User: The target is the mRNA interferase RelE/StbE from Bacteroidota, and the binder is a 90-residue minibinder.

Target sequence: MKIEFTKKFQKQVVKSADRATKKKLLDIIQQTQQANSLNNIRKLKKLKGYNNTYRIRLGDYRIGIYIQKDTVIFAAFDHRSDIYKYFP

Starting design: QNPNGRATFDAPSPAVARRIFALARAALGVETPEQRRRLAREIRRFFRRLSRRRPGASRAIARSFAILFPLVSGPLARVLRRLLDRVESQ

Folding the sequences together gives this model.
Amino acid sequence: MKIEFTKKFQKQVVKSADRATKKKLLDIIQQTQQANSLNNIRKLKKLKGYNNTYRIRLGDYRIGIYIQKDTVIFAAFDHRSDIYKYFP
Amino acid sequence: QNPNGRATFDAPSPAVARRIFALARAALGVETPEQRRRLAREIRRFFRRLSRRRPGASRAIARSFAILFPLVSGPLARVLRRLLDRVESQ
Repeated sequence: MKIEFTKKFQKQVVKSADRATKKKLLDIIQQTQQANSLNNIRKLKKLKGYNNTYRIRLGDYRIGIYIQKDTVIFAAFDHRSDIYKYFP
Repeated sequence: QNPNGRATFDAPSPAVARRIFALARAALGVETPEQRRRLAREIRRFFRRLSRRRPGASRAIARSFAILFPLVSGPLARVLRRLLDRVESQ
């Protein structure tokens, strides 16, 4: 699938993720880029009440994404206790 | 890094994409000056080979590294910036 990143996502990763978390995040990004369908994206959950809006679990963090056609947009990265205050 | 607040990962093939992720992952694992120098040589060699085989692809691939750049922090930031500057000046 095609992948895109928002500036917010990039800033959140730089600010919040340690080296070990960044390594796991690179694995998730690469697996998403290689995936042929949503079924191949592990730890994915659709957010009820929102169109084309999902999250991926990474330990205590969550990755907020939008999926438009064959493009996955990495839009937010934050702790599970904080991310849903503003995402989507 | 991009005009619309989104950065698109763009690689001309799956093999090139795998190589870019491998280099980004290796950059996160750099702990010593020797490892940094070795990886810097690898990245420069990769871009040199790519420029010869696919002359039009170097800018797109440099931008794909730039998308991963916030994830590749620390000792290689200067190397990647200089490489990006060289490619963007072509």

How does this design sit on the target?

Reply: Its first strand pairs with a target strand: binder A7 and F9 form backbone hydrogen bonds with target F5 and I3, while binder R6 makes a salt bridge with target E4. Its first helix lays F21, A24 and L28 against the target helix around L26, and binder R25 and E31 form salt bridges with target D27 and R19. From its third helix, I67 and L71 meet target F5 and V13.

These structures and all the effects on binding are computed estimates, untested by experiment. The starting design is the first baseline, and each mutant of the binder is built on and compared with the best design so far.

User: Does T8W+A17H+G29D do anything to binding at all?

Reply: Yes, it is predicted to weaken it. Binder W8 lies against target K2 and E4 but loses the threonine's hydrogen bond to E4. Binder H17 gains a hydrogen bond to target Q33, and binder D29 a salt bridge with target K23, so the contacts alone don't explain the decline.

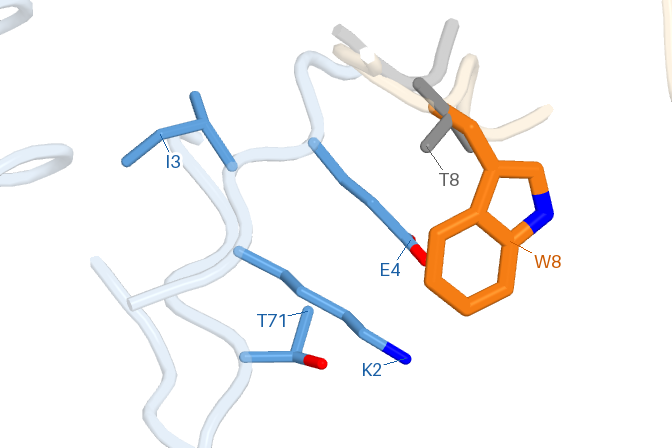
T8W near target K2, I3 and E4, with the old side chain gray, the new one orange and target residues blue. Here and below, any dashes link polar atoms that lie close in one sampled model; the discussion ignores those that don't recur across predictions.

User: Judge R6K+F21T: does binding drop, hold or climb?

Reply: Predicted binding drops sharply, and the mutant cannot be placed reliably on the target. Threonine is probably too small and polar to replace the ring covering target L26, I29 and Q30, though R6K may contribute.

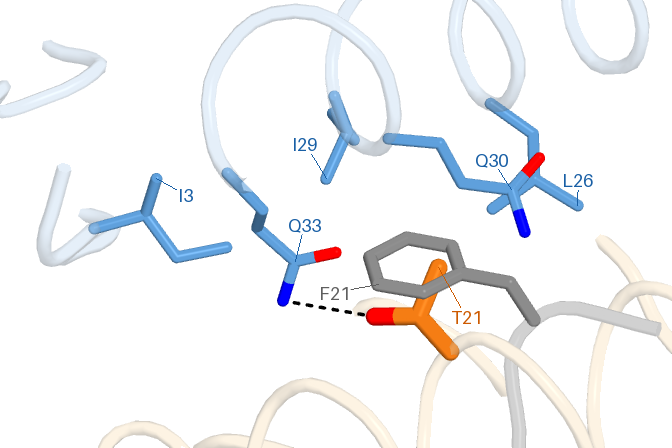
F21T amid target L26, I29 and Q30.

User: In which direction does F21Y+G29S shift affinity?

Reply: Downward, by prediction. Binder Y21 keeps the phenylalanine's contacts with target L26, I29 and Q30, and binder S29 only grazes target R19 and K23. The added hydroxyl may suit the largely nonpolar patch poorly, but neither mutation is tested alone.

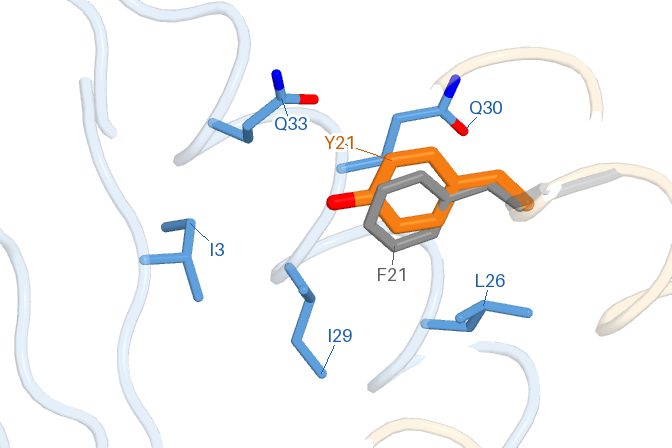
F21Y amid target L26, I29 and Q30.

User: Is V30S+E31M enhancing, neutral or detrimental?

Reply: Neutral in the predictions, so the baseline stays. Binder position 30 just brushes target R19 either way, while E31M removes the salt bridge to it. That bridge, made from a loop, seems to add little.

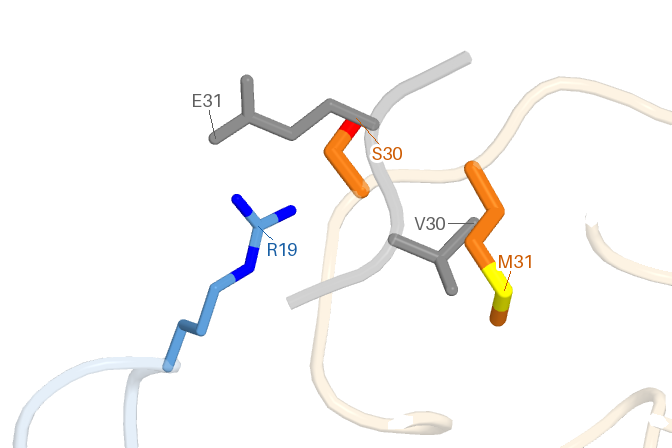
V30S and E31M beside target R19.

User: Is binding preserved, improved or reduced following R18Y+L68Y?

Reply: It is predicted to be reduced. Binder position 18 stays at the fringe, near target Q30. Binder Y68 presses on target F5 and I29, where leucine only skims target L26. Tyrosine may be too bulky or polar for that hydrophobic spot, despite its extra contact.

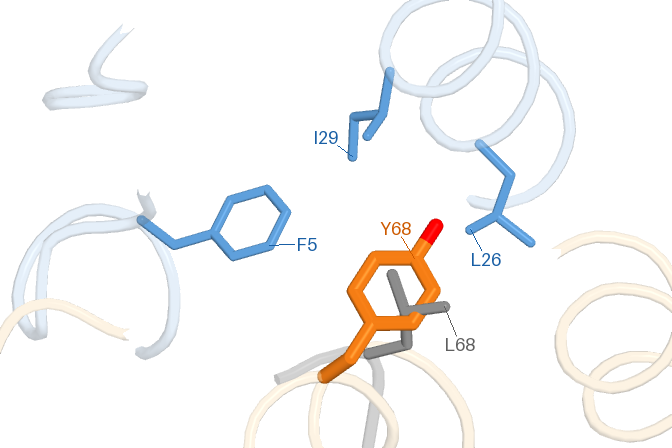
L68Y with target F5, L26 and I29.

User: Is the R6S+L71Y version a better binder than the baseline?

Reply: No, they are predicted to be on par. R6S gives up the salt bridge with target E4, binder Y71 still rests on target V13, and binder P3 now meets target T6. Either the bridge is dispensable or the other changes compensate.

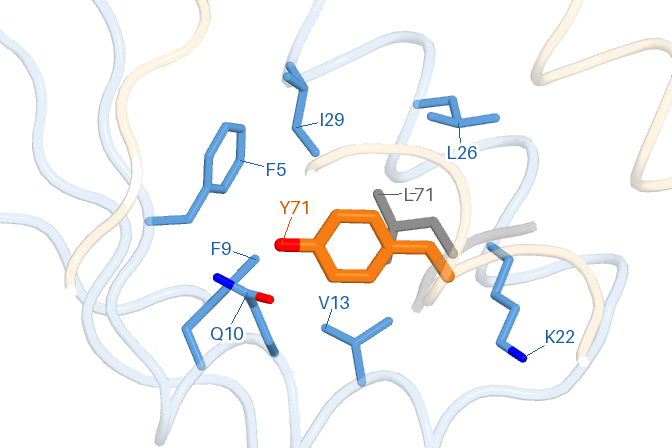
L71Y with target F5, F9, Q10 and V13.

User: Does G29Y+F65L+P70E do anything to binding?

Reply: Yes, it strengthens predicted binding, and this mutant becomes the baseline. Binder Y29 lies against target R19, where glycine has no lasting contact. Binder L65 is off the interface, E70 hardly reaches target Q10 and V14, and binder T8 loses its hydrogen bond to target E4. An aromatic ring against arginine is a plausible source of the gain, but the credit belongs to the set.

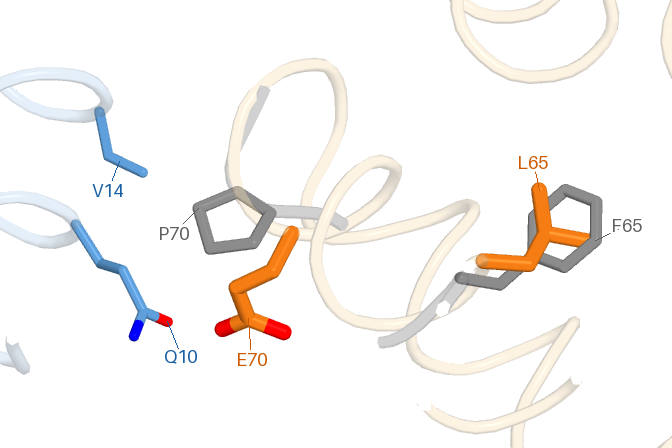
P70E and F65L, with target Q10 and V14.

User: Judge R6P+L28F+E70D: what happens to binding?

Reply: It is predicted to drop. R6P removes the salt bridge with target E4, and proline generally suits strands poorly. Binder F28 adds contact with target L26, but binder Y29 and E31 lose their hold on target R19, perhaps displaced by the ring. Binder D70 remains peripheral.

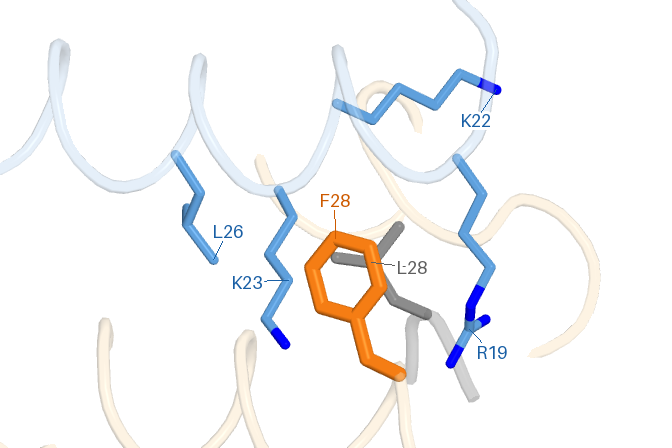
L28F with target R19, K22, K23 and L26.

User: Which way does R18L+F21I+L68Y move affinity?

Reply: Steeply downward, in the predictions. Binder L18 and Y68 gain packing, but F21I loses target I29, and binder F9 loses its backbone hydrogen bond with target I3. The reshaped helical face may be pulling the paired strands apart.

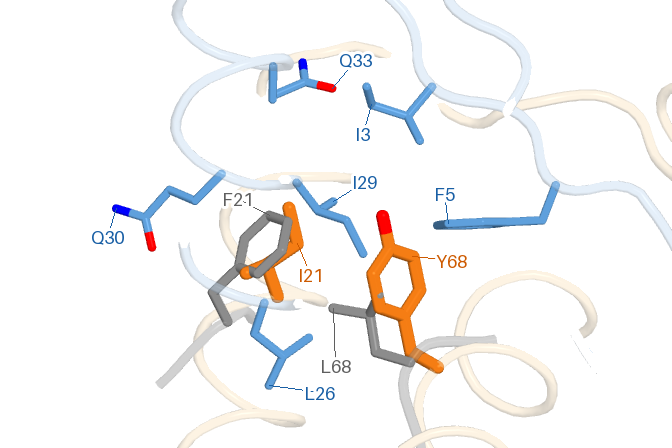
F21I and L68Y with target I3, F5, L26, I29 and Q30.

User: How would you classify the effect of I67A+E70P on affinity?

Reply: As enhancing, by prediction, so both mutations carry into a new baseline. Binder A67 still touches target F5 and adds a backbone hydrogen bond to target Q10, against which the restored proline now sits. Binder L68 settles on target F5 and binder D10 on target K2, though binder F9 loses packing against target I3. A smaller residue at 67 may let the helix seat closer.

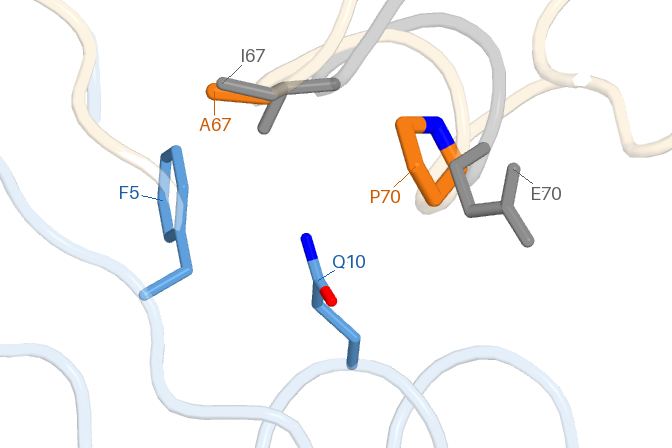
I67A and E70P beside target F5 and Q10.

User: Does R18E+L28W leave binding preserved, improved or reduced?

Reply: Predicted binding is greatly reduced. Binder position 18 stays marginal, while W28 gains target R19 and loses target L26. Binder A24 also leaves target L26, and binder Y29 and E31 let go of target R19. Tryptophan probably crowds its neighbors, although the charge reversal at 18 could matter too.

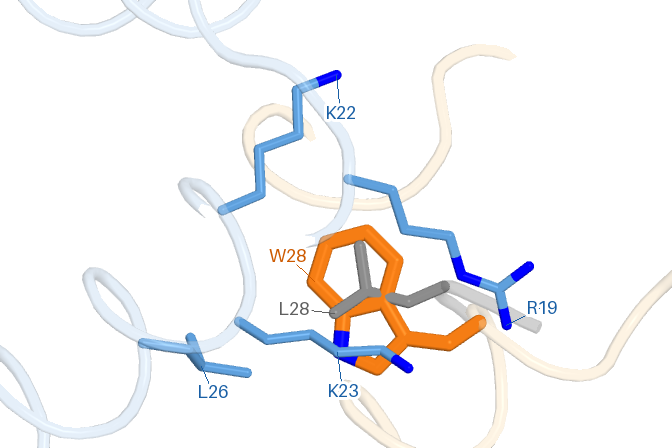
L28W with target R19, K22, K23 and L26.

User: Does Y29E+G74P+L80A make a better binder than the baseline?

Reply: No, their computed binding is about equal. Y29E trades packing on target R19 for a salt bridge with target K23, apparently an even exchange. Binder positions 74 and 80 make no lasting target contact before or after.

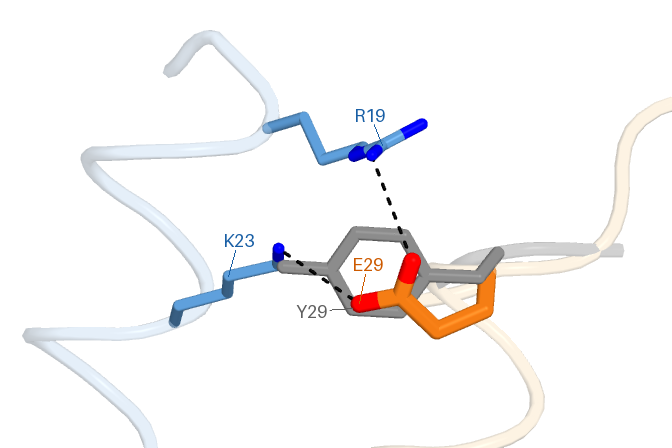
Y29E near target R19 and K23.

User: Does G5E+Y29D affect binding at all?

Reply: Not really, it is predicted to be neutral. Binder E5 gains packing and a backbone hydrogen bond with target K7, and binder D29 leaves target R19 to pair with target K23. Binder L28 slips off target L26, which may offset any gain.

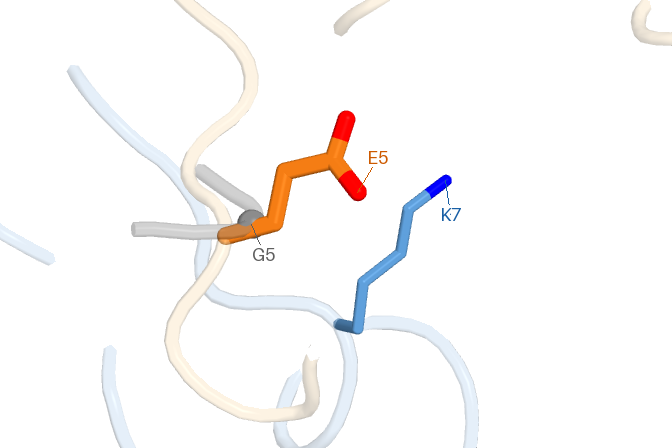
G5E beside target K7.

User: Judge F21Q+L28V+L68M: does binding climb, hold or drop?

Reply: It is expected to drop heavily, and no trustworthy bound arrangement emerges. In the baseline these residues cover a broad target surface that includes F5, K22, L26 and I29. Making one polar, one shorter and one more flexible plausibly undoes the hydrophobic center of the interface.

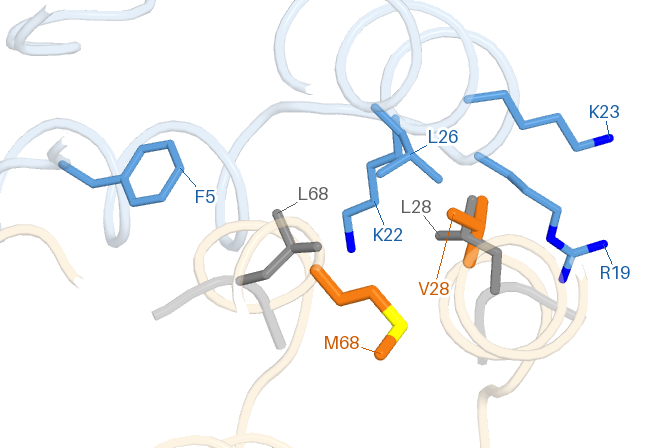
L28V and L68M with target F5, K22, K23 and L26.

User: Predict the direction in which D10E+G56S+V72A shifts affinity.

Reply: Neither direction; modelled affinity is about unchanged. Binder E10 keeps the aspartate's salt bridge with target K2, and binder position 56 stays off the interface. V72A removes a contact with target L26, which binder R25 also loses, at little apparent cost.

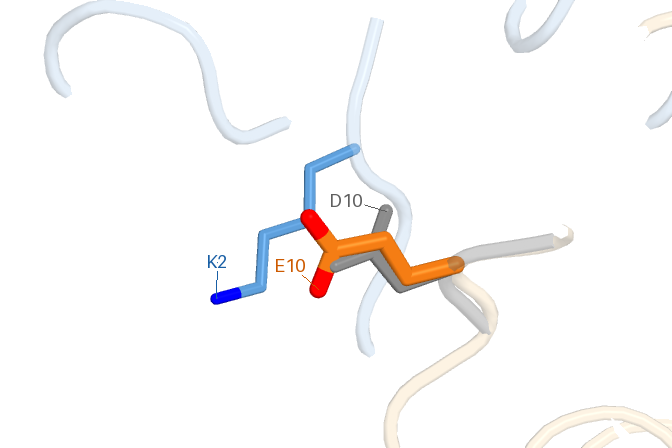
D10E beside target K2.

User: Classify Y29E+L80A: enhancing, neutral or detrimental?

Reply: Neutral, as modelled. Binder E29 again exchanges target R19 for K23, and binder A80 has no lasting target contact. Binder R6 and P70 lose packing on target E4 and Q10. The similar result with G74P included suggests that this proline matters little.

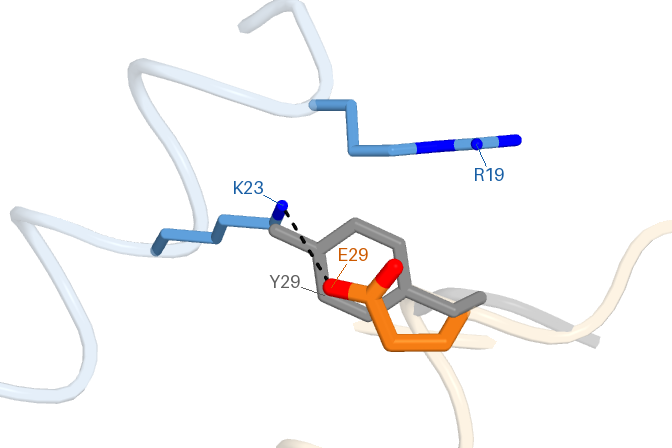
Y29E with target R19 and K23.

User: Is binding preserved, improved or reduced after A7H+L71V+V72L?

Reply: Much reduced, according to the predictions. Binder L71 nestles among target F5, F9, Q10 and V13, whereas valine reaches only V13. Binder H7 keeps the strand pairing and binder L72 still meets target L26, so the shortening at 71 is the likeliest cause, though it isn't isolated.

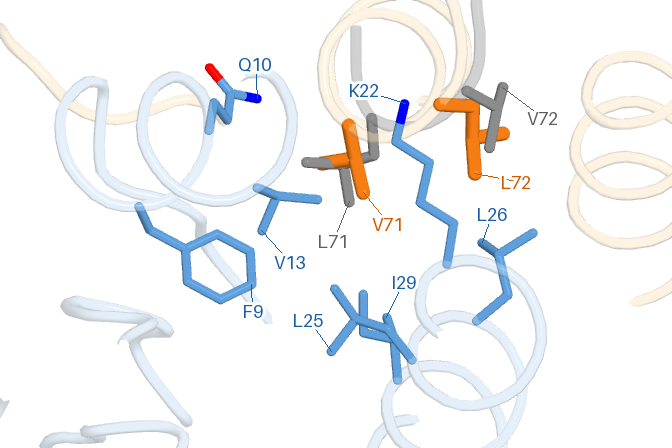
L71V and V72L with target F9, Q10, V13, K22 and L26.

User: Is the A17S+P70I mutant a better binder than the baseline?

Reply: No, it is predicted to be far poorer. Binder S17 gains a hydrogen bond to target Q33, and binder I70 still touches target Q10. However, binder A67 loses its hydrogen bond to that glutamine, and binder L28 and L68 both leave target L26. Either mutation might disturb how the helices sit.

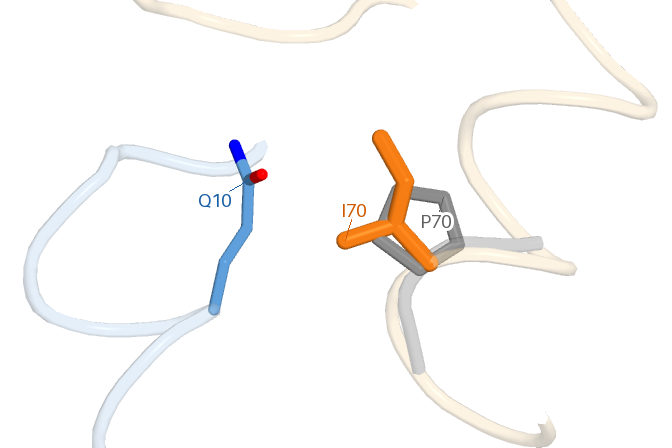
P70I beside target Q10.

User: Which design comes out best overall?

Reply: The one carrying G29Y+F65L+I67A relative to the start, with position 70 back to proline. It is predicted to bind far better than the starting design, and its interface is modelled with confidence.

Final design: QNPNGRATFDAPSPAVARRIFALARAALYVETPEQRRRLAREIRRFFRRLSRRRPGASRAIARSLAALFPLVSGPLARVLRRLLDRVESQ

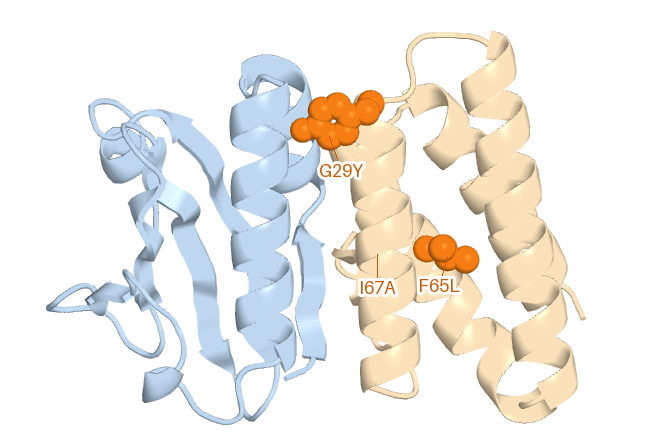
The whole final complex, with the target pale blue, the binder pale orange and side chains that differ from the start as orange spheres.

User: What does this target want from a binder?

Reply: The predictions favor a strand that pairs with target I3 and F5 through the backbone of binder residues 7 and 9, alongside closely fitted hydrophobic side chains. On the binder, that means phenylalanine at 21 against target I29 and Q30, leucines at 28 and 68 around target L26, and leucine at 71 reaching target F5, F9 and V13. They also favor a small alanine at 67 with proline at 70, next to target Q10.

The rim looks more forgiving. Binder position 29 takes tyrosine against target R19 or an acidic residue against target K23, and position 10 takes either acid opposite target K2. The salt bridges from binder R6 and E31 can each be lost in mutants with unchanged predicted binding.

The predictions argue against replacing binder F21, putting aromatic rings at 28 or 68, or shortening 71 to valine, although all of these are inferred from combined mutations. Added hydrogen bonds and salt bridges at the edge are no guarantee of a gain, and keeping the hydrophobic center seated appears to matter more.